The target was a NUDIX hydrolase from Dyadobacter. Its binding site comprised an N-terminal helix, several strands and the surrounding loops, and combined hydrophobic patches with charged side chains.

Target sequence: MQTLNADIANLYGGKVRVRVCGICIHERKILLVNHALYGRDGIFWSPPGGGVQPGETAGQGLVREFREETGLQVEVGELLFINEHISPPLHAVELFFEIKCFSGTVATGYDPELSADRQTIRDVRFMSWKEIEAFQPAQRHRILNISGSLAGIFKLNKYITADRHH

The starting design was an 89-residue minibinder that met this site mainly through its third and fourth helices and the loop between them.

Starting sequence: MVARFVELIREAKASPEEILELVELNPESKEVWEELSSGPFLDPGERVSLLEYAAGYALWKASGGDDGDDEEVERDFERFVRAVRRRRR

The two are predicted to dock like this:
Amino acid sequence: MQTLNADIANLYGGKVRVRVCGICIHERKILLVNHALYGRDGIFWSPPGGGVQPGETAGQGLVREFREETGLQVEVGELLFINEHISPPLHAVELFFEIKCFSGTVATGYDPELSADRQTIRDVRFMSWKEIEAFQPAQRHRILNISGSLAGIFKLNKYITADRHH
Amino acid sequence: MVARFVELIREAKASPEEILELVELNPESKEVWEELSSGPFLDPGERVSLLEYAAGYALWKASGGDDGDDEEVERDFERFVRAVRRRRR
Repeated sequence: MQTLNADIANLYGGKVRVRVCGICIHERKILLVNHALYGRDGIFWSPPGGGVQPGETAGQGLVREFREETGLQVEVGELLFINEHISPPLHAVELFFEIKCFSGTVATGYDPELSADRQTIRDVRFMSWKEIEAFQPAQRHRILNISGSLAGIFKLNKYITADRHH
Repeated sequence: MVARFVELIREAKASPEEILELVELNPESKEVWEELSSGPFLDPGERVSLLEYAAGYALWKASGGDDGDDEEVERDFERFVRAVRRRRR
């Protein structure tokens, strides 16, 4: 019998995905991207980032993702922590880097592999912790749920694992 | 057939918003979509592809969950998409 979960496992499973993400703090706010059709009630706020492509370093991938998603040019700093997230059939390992500095003006991003009418990024902005707390935990990346504050992001364990089935 | 519905979604150039409404025709598809889209797993192309697949599966279930011929599938698809587009006016 055909089931949705079995099909997703066949199409998207069977690999561990490596993603890079950037923690970009400016004037006590963190830069976040809203994927307005995803998550609970079509809202999901997360730090800019994406998959590392073959042939590029993690740092190169992060610079590319920031330009694509936010329009900013950035200088990548130190690795802060690694977030492993498992929600079968999907498995991702995310490398979180500090953004040392940036230049340019924030603009809502464009995903170059998607046509204009299929873009899902709706909003990019610097958010205060109070603004982040106005959304539900399911509407934002889990590091924003476990850190407790912007400063808390820098105090997270170096390796974090989330497994929805445990 | 889910693959045929996915092809039709792509051929119709349905917007992500329209595709999400098709996903909601099937509670299982909606639940899976919300769960998996709450995490940063897929690259942007894979996210769109997963949304299309979830909608194709929902259309297949809403059409009775069997393998109709191509004309029946196309008729069902057009019926569902027309209804979605009418509601968005």

All structures and effects on binding were computed rather than measured. Each variant was made from, and compared with, the best design at that point, termed the working design.

The first mutation, R47V, replaced a fourth-helix arginine that lay against target Tyr38, near the like charge of target Arg19. The predicted effect was strongly negative, and no reliable binding pose emerged. Any relief of repulsion was perhaps outweighed by the short, branched valine fitting poorly against Tyr38.

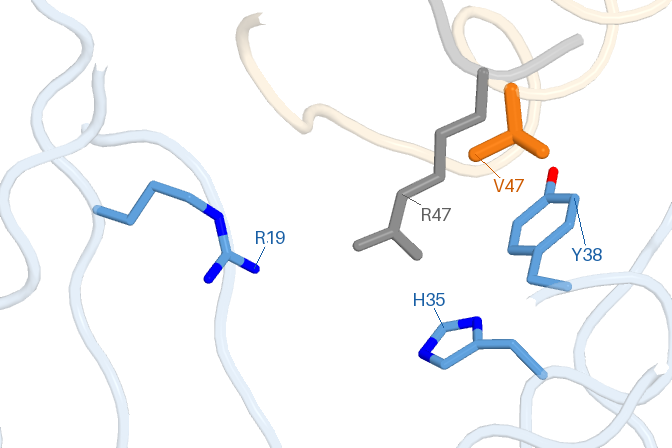
R47V overlaid on the working design's pose, with the old side chain gray, the new one orange and target Arg19, His35 and Tyr38 blue. Dashes in these pictures mark polar contacts in a single prediction; the discussion ignores those that don't recur across predictions.

S15E and E34L together altered binder residues that only grazed target Asp117 and Gly39, respectively. The modelled interaction became much weaker, and the binder could not be placed with confidence. Such marginal contacts did not explain the loss, and neither mutation was tested alone.

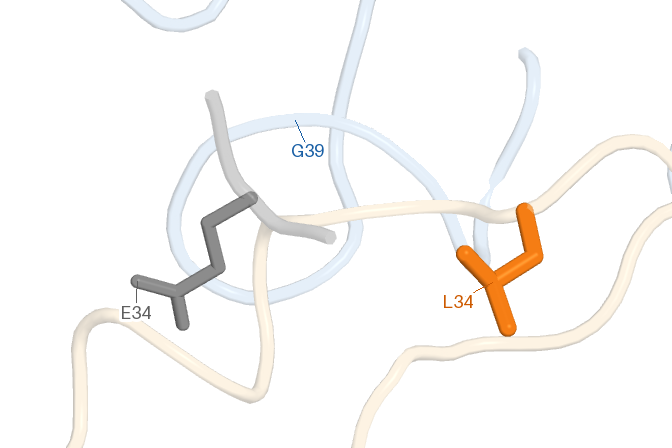
E34L overlaid on the working design's pose, beside target Gly39.

In the third helix, E35S removed a glutamate that rested against target Arg164 and formed a salt bridge with it. The predicted effect was roughly neutral. The serine only brushed target Ser87, while binder Glu28 gained contact with target Leu4 and binder Pro40 lost it with target Arg19. The salt bridge appeared dispensable, but the variant was not retained.

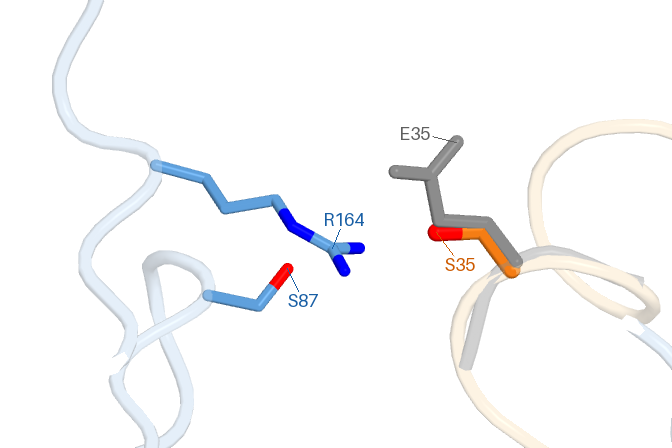
E35S with target Ser87 and Arg164.

S49D exchanged a fourth-helix serine that was hydrogen-bonded to target Tyr12. The modelled interaction weakened. Aspartate scarcely touched the tyrosine, the binder shifted, and the salt bridge from binder Glu46 to target Lys15 disappeared. A carboxylate was probably a poor substitute for the small, neutral hydroxyl.

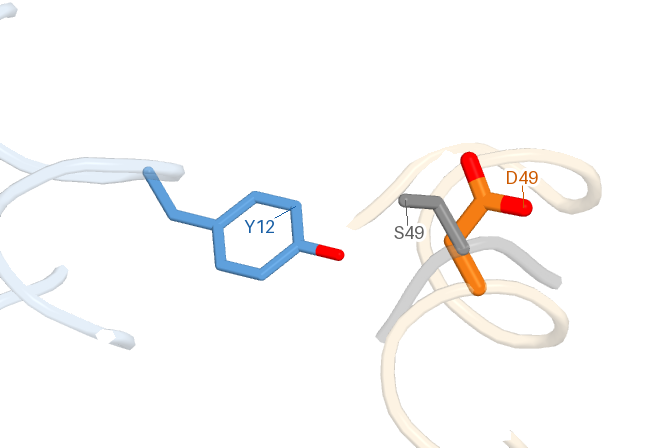
S49D beside target Tyr12.

P40K and S49L changed both the loop proline that lay against target Arg19 and Glu94 and the serine bonded to target Tyr12. This had a large negative predicted effect, leaving no dependable pose. Lysine may have loosened the loop or repelled Arg19, and leucine lacks a hydrogen-bonding side chain, but their contributions could not be separated.

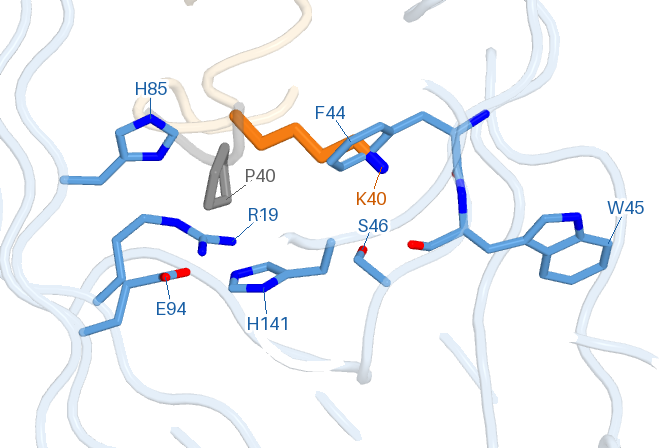
P40K overlaid on the working design's pose, among target residues including Arg19, Phe44, Glu94 and His141.

R47F put an aromatic ring in place of the arginine beside target Tyr38 and Arg19. The modelled interaction was far weaker, and the pose uncertain. As with valine, hydrophobicity was not enough, suggesting that this space required a slender, flexible side chain.

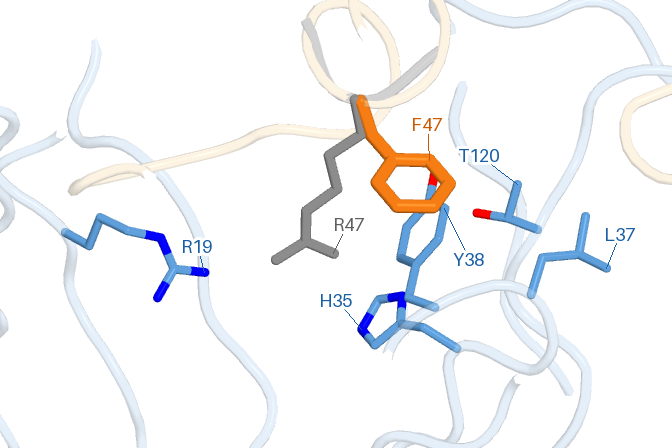
R47F overlaid on the working design's pose, with target Arg19, His35, Leu37, Tyr38 and Thr120.

E35W substituted tryptophan for the glutamate paired with target Arg164. The predicted effect was sharply negative, with no well-defined complex. Because serine had been tolerated, the bulk of the indole was a likelier cause than the missing salt bridge.

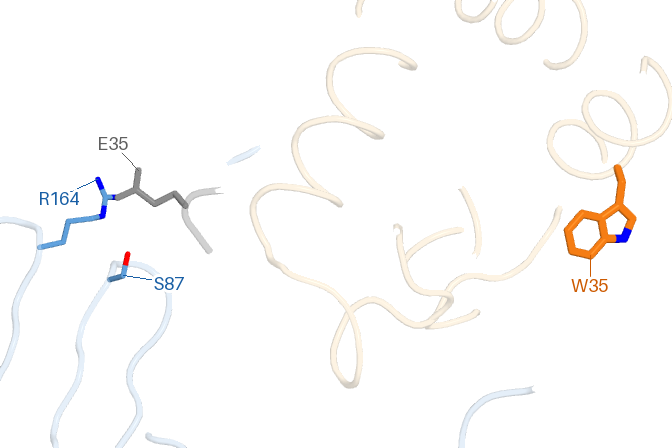
E35W overlaid on the working design's pose, near target Ser87 and Arg164.

A54Y enlarged a fourth-helix alanine that only just reached target Leu4. The modelled interaction grew weaker. Although tyrosine packed against Leu4, binder Val32 and Leu36 lost their respective contacts with target Leu4 and Ile8, and binder Glu46 parted from target Lys15. The ring may have crowded its neighbours away from the target's N-terminal helix.

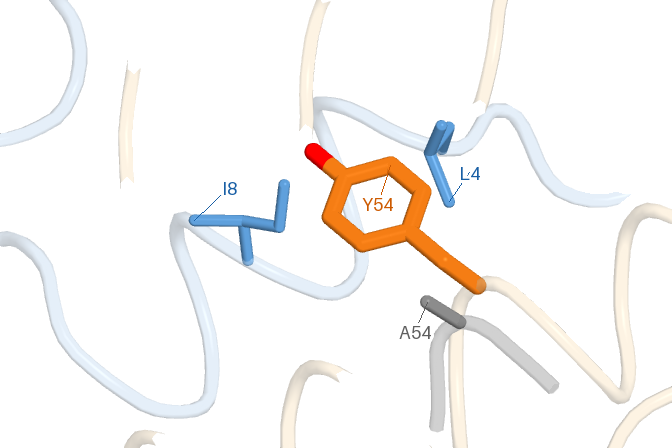
A54Y with target Leu4 and Ile8.

F41M altered the loop phenylalanine nestled among target His85, Ser87, Leu90, His91 and Ala92. Here the predicted effect was negative. Methionine kept these contacts except Ser87, and binder Tyr53 lost its packing against target Leu4. A broad, rigid ring probably covered these strands better than a flexible chain.

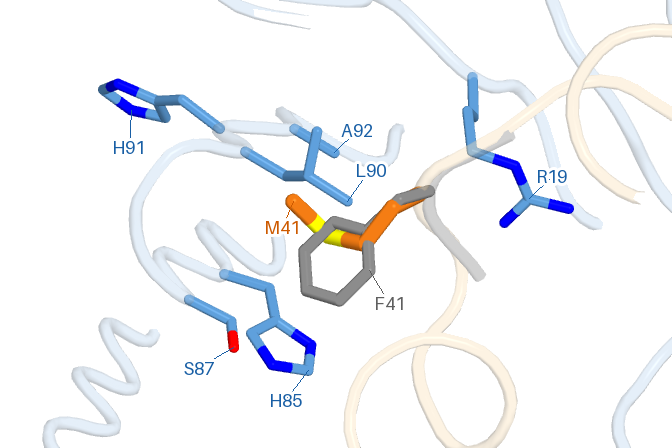
F41M among target Arg19, His85, Ser87, Leu90, His91 and Ala92.

E35R reversed the charge of the glutamate bridged to target Arg164. The modelled interaction strengthened, and this variant became the working design. Arginine hydrogen-bonded to target Ser87 and the backbone of target Pro88, and lay against target His166. Its reach and hydrogen-bond donors apparently outweighed the loss of the original bridge and of that between binder Glu46 and target Lys15.

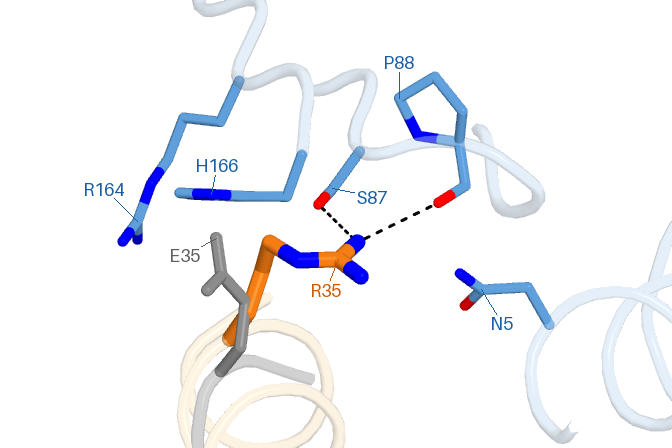
E35R with target Asn5, Ser87, Pro88, Arg164 and His166.

On this background, A54I replaced an alanine that had no persistent target contact. The predicted effect was positive, and the mutation was carried forward. Isoleucine packed against target Leu4 and Ile8, and a backbone hydrogen bond joined binder Ser37 to target Gly39, although binder Arg35 lost its bond to target Ser87. Being more compact than tyrosine, isoleucine seemed to fill the gap without displacing the neighbouring hydrophobic residues.

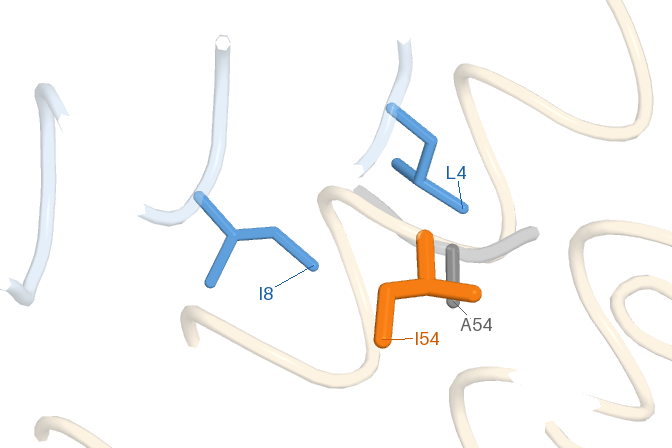
A54I with target Leu4 and Ile8.

V48L lengthened a fourth-helix valine that rested on target Leu114. The modelled interaction was essentially unchanged, so valine stayed. Leucine also reached target Arg118, but binder Leu51 lost contact with target Leu37, and the two changes may have cancelled.

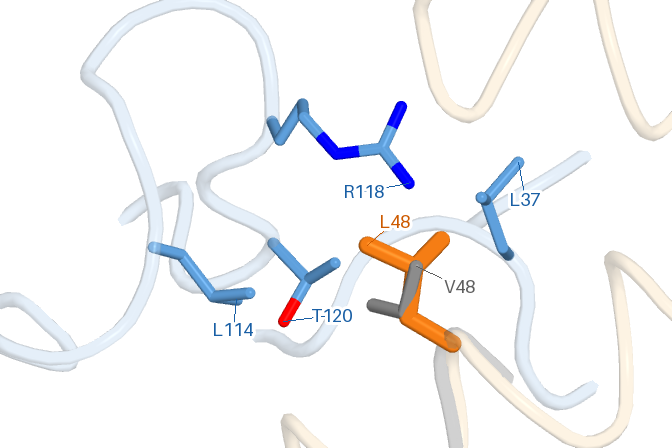
V48L among target Leu37, Leu114, Arg118 and Thr120.

S29V and V32I modified the third helix, where the serine skimmed target Leu4 and the valine packed against it. Their joint predicted effect was negative. Both new side chains contacted target Met1 and Leu4, but binder Asp43 lost a hydrogen bond to the backbone of target Gly51. Added bulk at this edge may have disturbed the seating of the binder's loop, though neither mutation could be singled out.

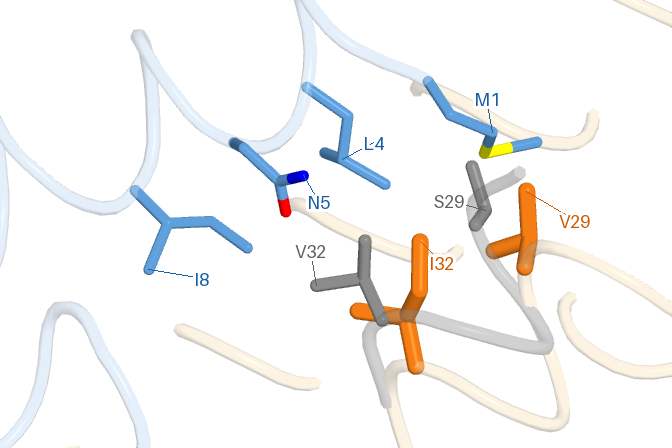
S29V and V32I with target Met1, Leu4, Asn5 and Ile8.

L42M and R47M replaced a loop leucine touching target Arg17 and Leu90, and the arginine that by now both lay on target Tyr38 and hydrogen-bonded to target Thr120. The modelled interaction became stronger, and both mutations entered the working design. Binder Met42 kept the leucine's contacts, adding target Tyr12 and a hydrogen bond from its own backbone to Tyr38. Binder Met47 packed against target Leu37 and Tyr38, while binder Ser49 regained its bond to Tyr12. Unlike valine or phenylalanine, methionine plausibly preserved arginine's flexible reach without its charge, but the gain could be assigned only to the pair.

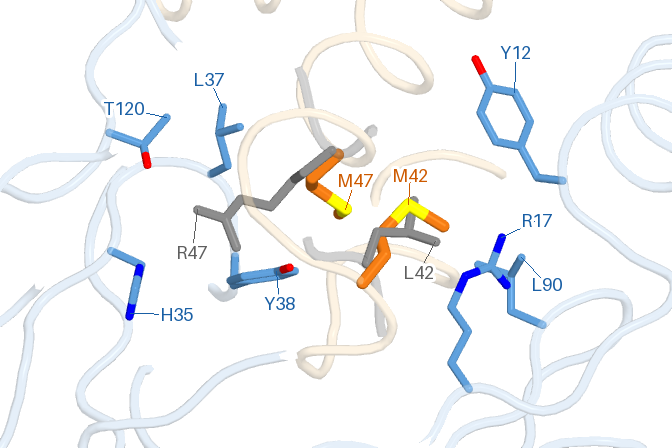
L42M and R47M among target residues including Tyr12, Arg17, Leu37, Tyr38 and Leu90.

R35Y exchanged the arginine then hydrogen-bonded to the target's Asn5, Ser87 and Pro88 backbone. A weaker modelled interaction resulted, and arginine was retained. Tyrosine lay against target Ser87 and Arg164 and bonded to the latter through its own backbone, which apparently did not compensate for the lost polar network.

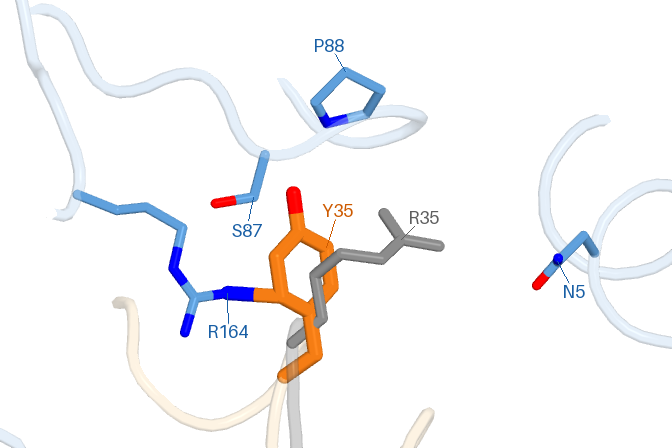
R35Y with target Asn5, Ser87, Pro88 and Arg164.

The best design overall thus carried E35R, L42M, R47M and A54I. Its interface was confidently predicted, and its modelled interaction was much stronger than that of the starting design.

Final sequence: MVARFVELIREAKASPEEILELVELNPESKEVWERLSSGPFMDPGEMVSLLEYIAGYALWKASGGDDGDDEEVERDFERFVRAVRRRRR

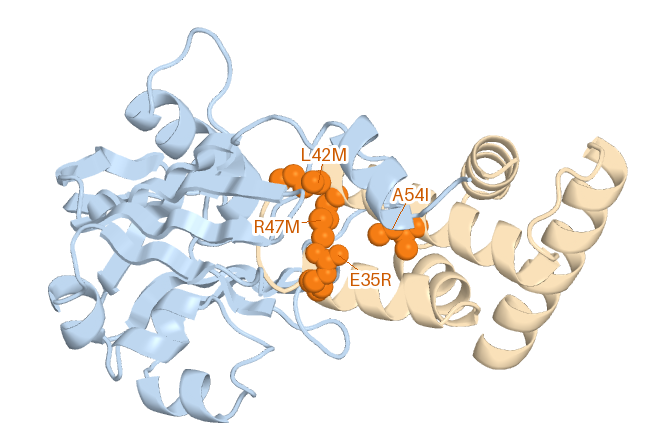
The final complex, with the target pale blue, the binder pale orange and side chains differing from the start as orange spheres.

Taken together, the predictions favored a binder that covered the target's hydrophobic patches with closely fitting side chains. These were phenylalanine at binder position 41 against the strands around target Leu90, isoleucine at 54 against target Leu4 and Ile8, and methionines at 42 and 47, supported only as a pair, against target Tyr12, Leu37 and Tyr38. The preferred polar residues were arginine at binder position 35, reaching target Ser87 and Pro88, and serine at 49, beside target Tyr12. Binder Glu17, Glu46 and Glu52 formed salt bridges with basic target residues, although they were never varied. The predictions argued against aromatic rings at binder positions 35, 47 and 54, valine at 47, methionine at 41, aspartate at 49, and enlarging 29 and 32 together. On this target, suitable shape and reach appeared to matter more than added hydrophobic bulk.